Biochemist: A histidine flanked by two cysteines marks this site on the DUF636 domain protein from Aspergillus. The starting design is an 87-residue minibinder.

Target: MVVGGCFCGNIRVEYNGEPIISALCHCYDCRKLTGTLFTYSFVVHKADLKITGSPKEVAKRADSGNHIKNYFCSDCGTPIYGHKITPSGTPEEITILRAGISTILSF

Starting binder: GGFTLSVRLPKDNLTDDFEVIEEEDEDDEGDSEENRREAEELARLVIRGLRDESKLYLAAYESMKKPFDFIIMLDPKGIYTITFNRR

Computed backbone of the complex, before any changes:
């Protein structure tokens, strides 16, 4: 079980189960989104992720090639998660959860 | 960027060795050998950084000098997959 939340506490997350994969990303978009050298994320099933609060979608340039929608706490700025959009424009069943906002209680 | 290199190694690997599992270069401008060489050099830096966290920050800094991004994935079986993409 993974639990976490944003810096101000307005957003909380809970994931029941083991992540599909963990990733440490140094890509340009991750550095711009966070202002850090890496994001550490858990790739998780969207259906098993519970989010309390109302994360806001990050604005992006209209001409970006980025197929990931990213969400943050609009009150304190904490990055929360992203998810891929299929070529048809629908969200995929997986979510990219920012692991650094979380505490692992058990798997 | 049209160049991608993916490499694989187990997390308990004690050397800089890796297996190339994917290479794609959609750019027909004839620089695929240089892209491969640069990505492999960066891969060795990143792999050293998996064993020494301070060297991982150095690998990231060196990557910022070049037109490459990378992502390190670790699966539940303990296998790293590292993918490099040329910007």
């Amino acid at each position: 079980m993974v639990v976490g939340g944003c810096f101000c506490g307005n957003i909380r997350v809970e994931y029941n189960g083991e992540p599909i994969i963990s990733a440490l990303c140094h890509c340009y978009d991750c550095r711009k989104l966070t202002g850090t050298l890496f994001t550490y994320s858990f790739v998780v099933h969207k259906a098993d992720l519970k989010i309390t609060g109302s994360p806001k979608e990050v604005a992006k340039r209209a001409d970006s090639g980025n197929h990931i929608k990213n969400y943050f706490c609009s009150d304190c700025g904490t990055p929360i998660y992203g998810h891929k959009i299929t070529p048809s424009g629908t969200p995929e069943e997986i979510t990219i959860l920012r692991a650094g906002i979380s505490t692992i209680l058990s798997f | 960027g049209g160049f991608t290199l993916s490499v694989r190694l187990p997390k308990d690997n004690l050397t800089d060795d890796f297996e190339v599992i994917e290479e794609e270069d959609e750019d027909d401008e004839g620089d695929s050998e240089e892209n491969r060489r640069e990505a492999e050099e960066l891969a060795r830096l990143v792999i050293r950084g998996l064993r020494d966290e301070s060297k991982l920050y150095l690998a990231a800094y060196e990557s910022m000098k070049k037109p490459f991004d990378f992502i390190i994935m670790l699966d539940p079986k303990g296998i790293y997959t590292i993918t490099f993409n040329r910007r």

How do they meet?

Structural biologist: The binder's third strand pairs with the target strand carrying that histidine, His26, while its second helix covers the target's Leu37 and Phe38. All structures and effects here come from computation, with no experimental measurement.

Biochemist: Every replacement is in the binder and is compared with the working design, the best so far. Does Leu56→Met impair binding?

Structural biologist: Yes, predicted binding is impaired. Leu56, in the helix, rests against the target's Phe38, and with methionine no reliable complex emerges. A branched side chain may fit that ring better than a flexible one.

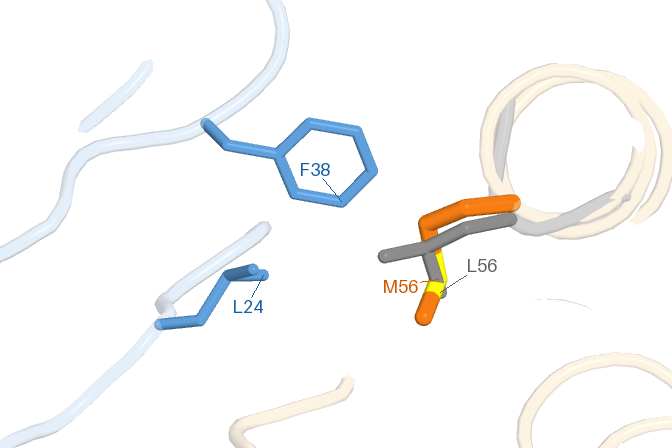
Leu56→Met near the target's Leu24 and Phe38, with the old side chain gray, the new one orange and target residues blue. Each close-up shows one of several predicted models, with close polar atoms joined by dashes; a bond that most other predictions lack is treated as absent in the text.

Biochemist: Does Met73→Phe confer improved recognition?

Structural biologist: No, predicted recognition worsens. Met73, on the pairing strand, lies against the target's Ile21. The variant cannot be placed with confidence, perhaps because a rigid ring adapts less readily there.

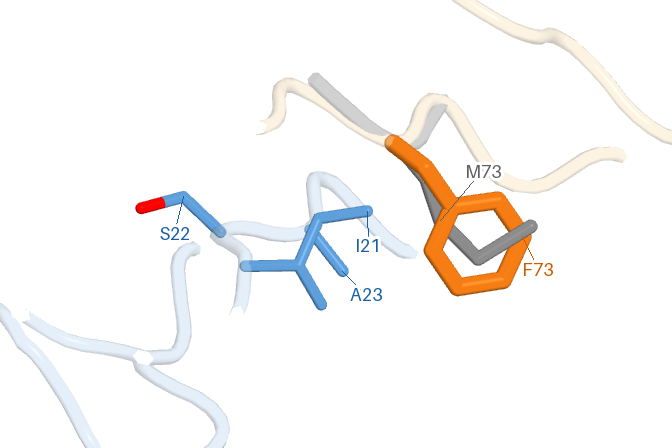
Met73→Phe beside the target's Ile21, Ser22 and Ala23.

Biochemist: Can you tell me whether Leu74→Arg makes a weaker binder?

Structural biologist: It is predicted to be stronger, in fact, and becomes the working design. Both strand residues make a backbone hydrogen bond with the target's Ser22. Elsewhere, the binder's Asp75 eases away from the target's Ile21, and its Arg87 no longer sits near the target's similarly charged Arg31. Less repulsion might help, but arginine adds no contact that explains the gain.

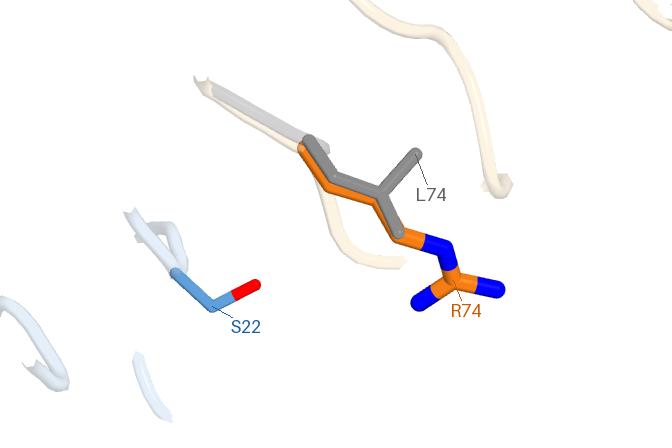
Leu74→Arg opposite the target's Ser22.

Biochemist: Which direction does binding move with Ile71→Ser?

Structural biologist: Sharply downward, in the prediction. Ile71 reaches from the strand to the target's Ala23 and Cys25, whereas the serine variant has no dependable placement. A small polar group probably leaves that nonpolar patch uncovered.

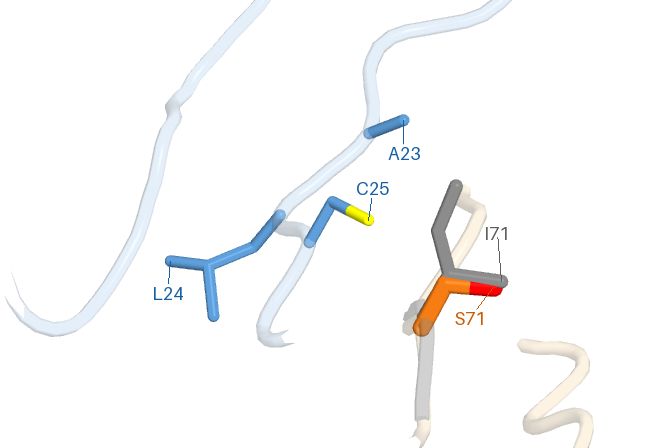
Ile71→Ser facing the target's Ala23, Leu24 and Cys25.

Biochemist: Do Asp69→Glu and Ile72→Val together impair binding?

Structural biologist: No, they improve predicted binding, and both enter the working design. On the strand, Glu69 keeps aspartate's contact with the target's Cys27 and its hydrogen bond to the Tyr28 backbone. It gives up a salt bridge to the target's Arg31 but now lies against Tyr28. Val72 retains backbone pairing with the target's Leu24 while losing isoleucine's side-chain contact. Glutamate's reach may help, but this step cannot separate the two effects.

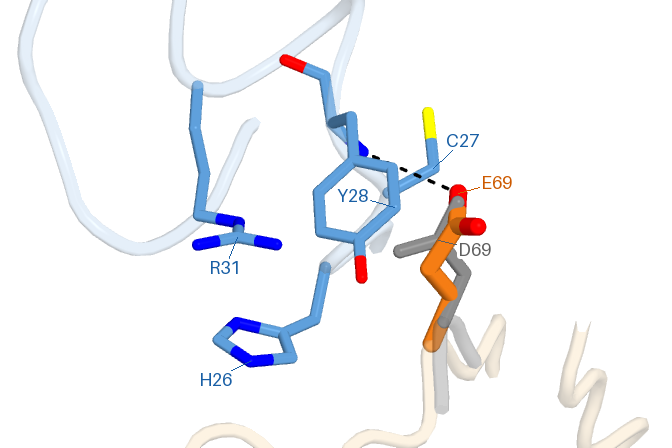
Asp69→Glu among the target's His26, Cys27, Tyr28 and Arg31.

Biochemist: Does Ala60→Val with Glu69→Asn improve recognition?

Structural biologist: No, computed recognition is far worse, with no trustworthy arrangement of the complex. Ala60 sits where the helix meets the target's Phe38, so valine could crowd it. Asparagine, shorter and neutral, could lose glutamate's hold on the target's Cys27 and Tyr28. Either might be responsible.

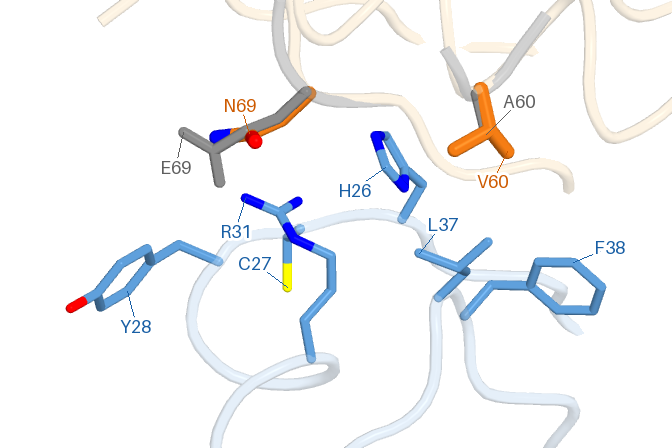
Ala60→Val and Glu69→Asn near the target's His26, Cys27, Tyr28 and Phe38.

Biochemist: I wonder whether Phe70→Tyr with Arg74→His makes a weaker binder.

Structural biologist: Yes, a weaker one is predicted. Strand residue Phe70 pairs with the backbone of the target's His26 and touches both His26 and Phe38. Tyrosine keeps the His26 interactions but loses Phe38, while His74 preserves the backbone bond to the target's Ser22. The binder's Leu56 and Ala60 gain contacts with the target's Leu24 and Leu37, respectively, apparently without compensating.

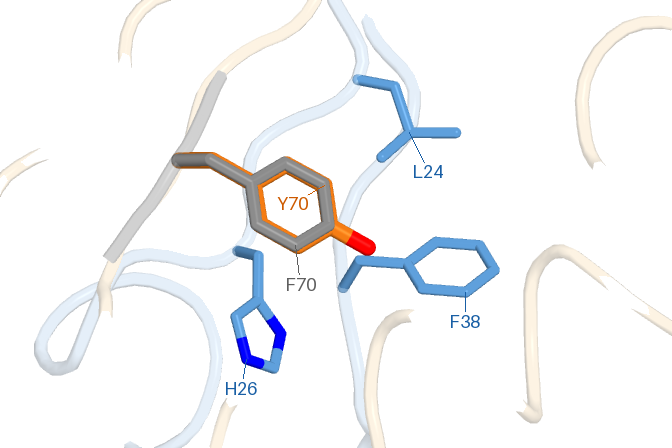
Phe70→Tyr beside the target's Leu24, His26 and Phe38.

Biochemist: Which way does binding go with Asp75→Met?

Structural biologist: Steeply downward, by the prediction. Asp75, at the strand's end, only grazes the target's Ile20 and Ile21, while methionine settles against Ile21. That looks chemically reasonable, so the contacts do not explain the loss.

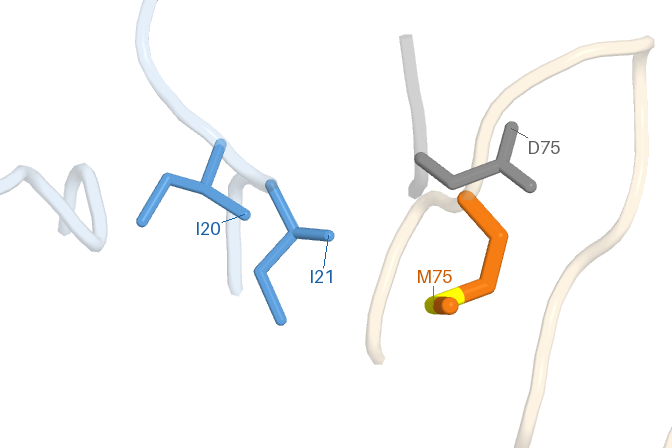
Asp75→Met next to the target's Ile20 and Ile21.

Biochemist: Does Ala60→His impair binding?

Structural biologist: Yes, predicted binding is severely impaired, and no convincing complex forms. Alanine's methyl group fits against the target's Phe38. As with valine earlier, a larger group may hold the helix away, and this time the replacement is made alone.

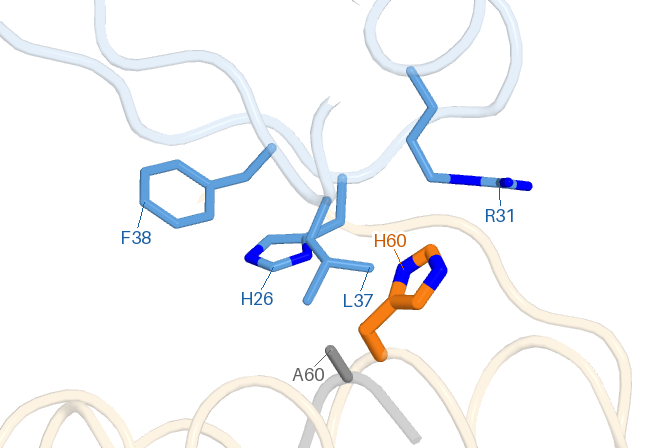
Ala60→His near the target's His26, Arg31, Leu37 and Phe38.

Biochemist: Does Met73→Phe improve recognition in the current working design?

Structural biologist: No, predicted recognition worsens again. This time the ring can be placed, keeping methionine's contact with the target's Ile21 and adding Ala23. However, the binder's Ile71 loses Ala23, and its Glu69 loses the hydrogen bond to the target's Tyr28 backbone. The ring seems to gain contact at its neighbors' expense.

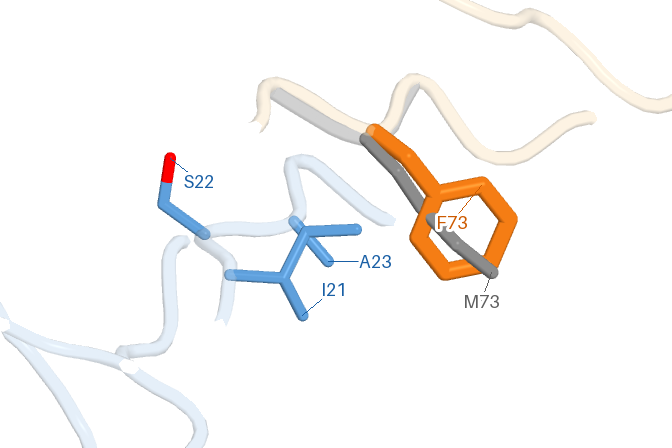
Met73→Phe in the working design, with the target's Ile21, Ser22 and Ala23.

Biochemist: Might Phe70→Tyr with Val72→Ile make a weaker binder?

Structural biologist: Yes, a much weaker one in the prediction. Tyr70 keeps phenylalanine's contacts with the target's His26 and Phe38, and Ile72 adds side-chain contact with the target's Leu24, but the binder's Tyr57 loses the target's Leu37. Extra bulk could be shifting the helix. Both variants containing Tyr70 fare worse, though neither isolates it.

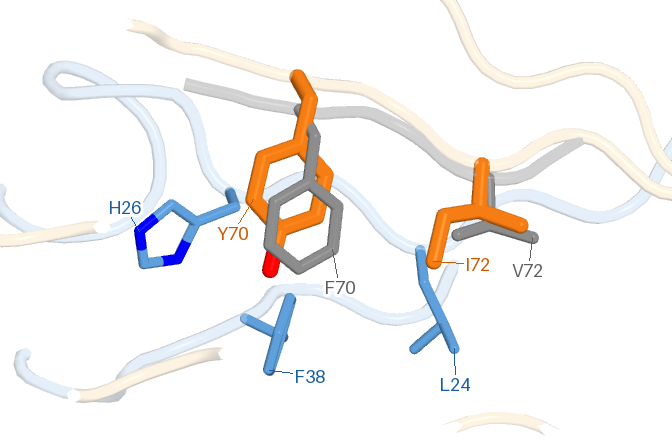
Phe70→Tyr and Val72→Ile against the target's Leu24, His26 and Phe38.

Biochemist: Where does binding move with Met64→Leu and Glu69→Asp?

Structural biologist: Far downward, as computed. In the helix, Leu64 keeps methionine's contact with the target's His26 and adds Arg31. Asp69 retains its Cys27 contact and Tyr28 backbone bond and regains the Arg31 salt bridge, but no longer lies against Tyr28. The salt bridge is evidently no guarantee of improvement, although leucine could be the cause of the decline.

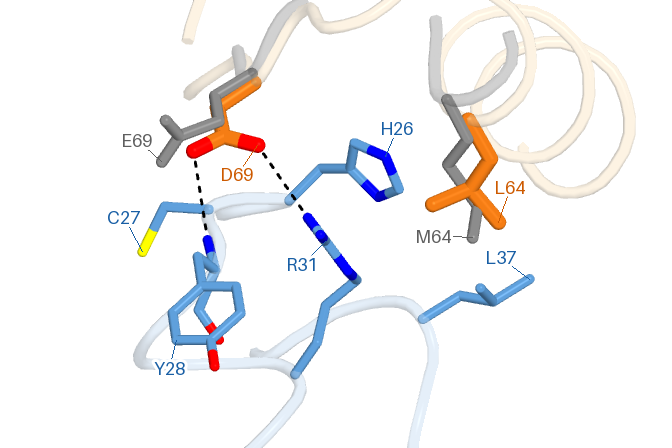
Met64→Leu and Glu69→Asp around the target's His26, Cys27, Tyr28 and Arg31.

Biochemist: Does Arg74→Leu impair binding?

Structural biologist: Yes, predicted binding is impaired. The backbone bond to the target's Ser22 is unchanged, so the contacts offer no reason, but this reversal confirms the earlier preference for arginine over leucine.

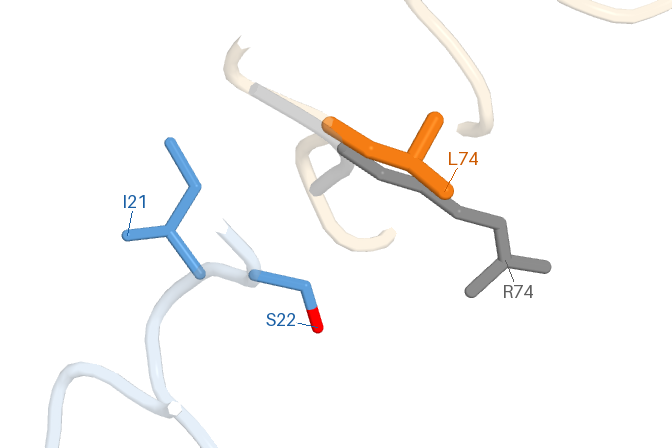
Arg74→Leu beside the target's Ile21 and Ser22.

Biochemist: Does Arg74→Asn confer improved recognition?

Structural biologist: No, modelled recognition worsens. Asparagine keeps the backbone pairing, nestles against the target's Ser22, and adds hydrogen bonds to Ser22 and the target's Tyr40. Those gains cannot explain a loss. Arginine's charge or length may matter, since leucine, histidine and asparagine are all shorter and largely uncharged.

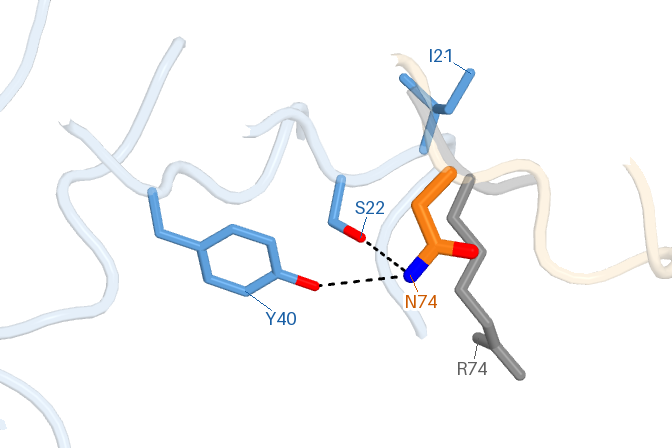
Arg74→Asn with the target's Ile21, Ser22 and Tyr40.

Biochemist: Would you tell me whether Glu69→Trp with Val72→Ile makes a weaker binder?

Structural biologist: Yes, it is expected to be far weaker, and its position on the target is unresolved. Tryptophan replaces the slender acid beside the target's Cys27 and Tyr28 with a bulky ring that cannot accept a hydrogen bond in the same way. That is a plausible cause, but Ile72, opposite the target's Leu24, may contribute.

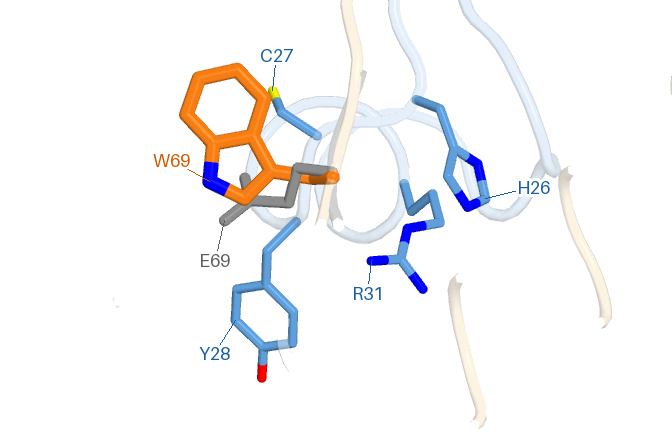
Glu69→Trp near the target's His26, Cys27, Tyr28 and Arg31.

Biochemist: Which direction does binding move with Pro76→Arg?

Structural biologist: Upward, in the prediction, and Arg76 joins the working design. In the loop after the strand, proline simply touches the target's Ile20. Arginine keeps that contact and hydrogen-bonds to the backbone of the target's Glu18 and Pro19. Its long chain and terminal donors seem well suited to reaching that loop's carbonyls.

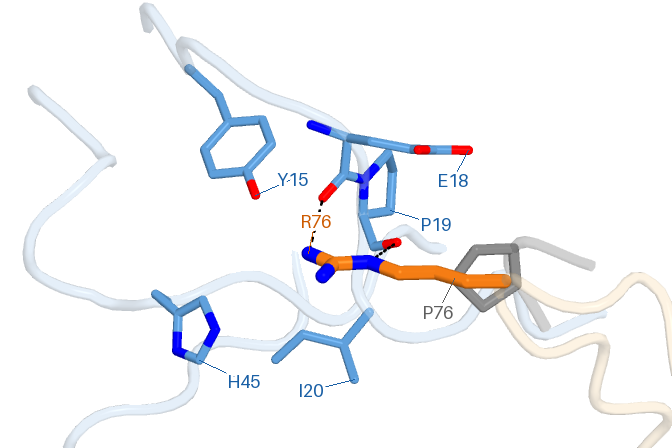
Pro76→Arg alongside the target's Glu18, Pro19 and Ile20.

Biochemist: Do Val72→Lys and Arg76→Val impair binding?

Structural biologist: Yes, predicted binding is greatly impaired, with no credible bound arrangement. Valine cannot supply arginine's side-chain hydrogen bonds to the target's Glu18 and Pro19, and lysine brings a charge to the strand opposite the target's nonpolar Leu24. Either could be costly.

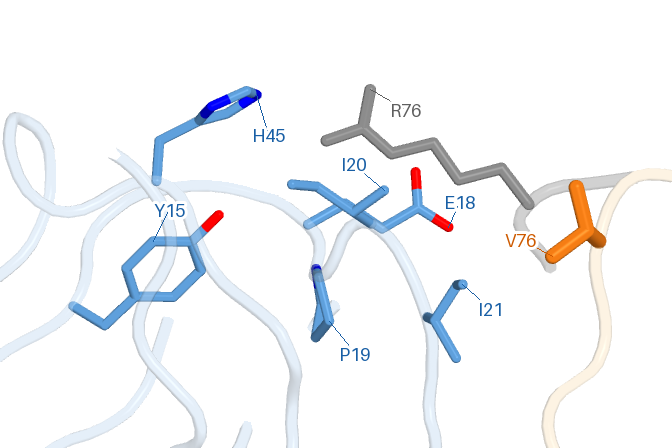
Arg76→Val laid onto the earlier design's pose, near the target's Glu18, Pro19 and Ile20.

Biochemist: Which design is best overall?

Structural biologist: The one carrying Asp69→Glu, Ile72→Val, Leu74→Arg and Pro76→Arg. It is predicted to bind far better than the start, with a confidently modelled interface.

Final binder: GGFTLSVRLPKDNLTDDFEVIEEEDEDDEGDSEENRREAEELARLVIRGLRDESKLYLAAYESMKKPFEFIVMRDRKGIYTITFNRR

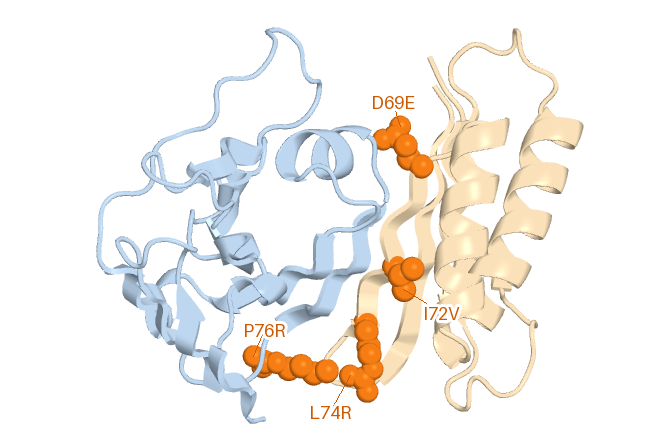
The whole final complex, with the target pale blue, the binder pale orange and side chains that differ from the start as orange spheres.

Biochemist: So what does this target want from a binder?

Structural biologist: The predictions favor a strand whose residues 70, 72 and 74 pair with the backbone of the target's His26, Leu24 and Ser22. Along it, they favor nonpolar Ile71 over the target's Ala23 and Cys25, and flexible Met73 against its Ile21. On the binder's helix, branched Leu56 and small Ala60 suit the target's Phe38, while Tyr57 covers its Leu37 and Met64 meets its His26.

Toward the strand's ends, they favor Glu69 beside the target's Cys27 and Tyr28, arginine at 74, and Arg76 reaching the backbone of the target's Glu18 and Pro19. The preferences for the binder's Met64, Glu69, Phe70 and Val72 are less certain because they rest on paired replacements.

They argue against bulk at binder position 60, a small polar residue at 71, phenylalanine at 73, and methionine at 56 or 75. Extra contacts alone are a poor guide here, since several variants gain them and are still predicted to bind worse.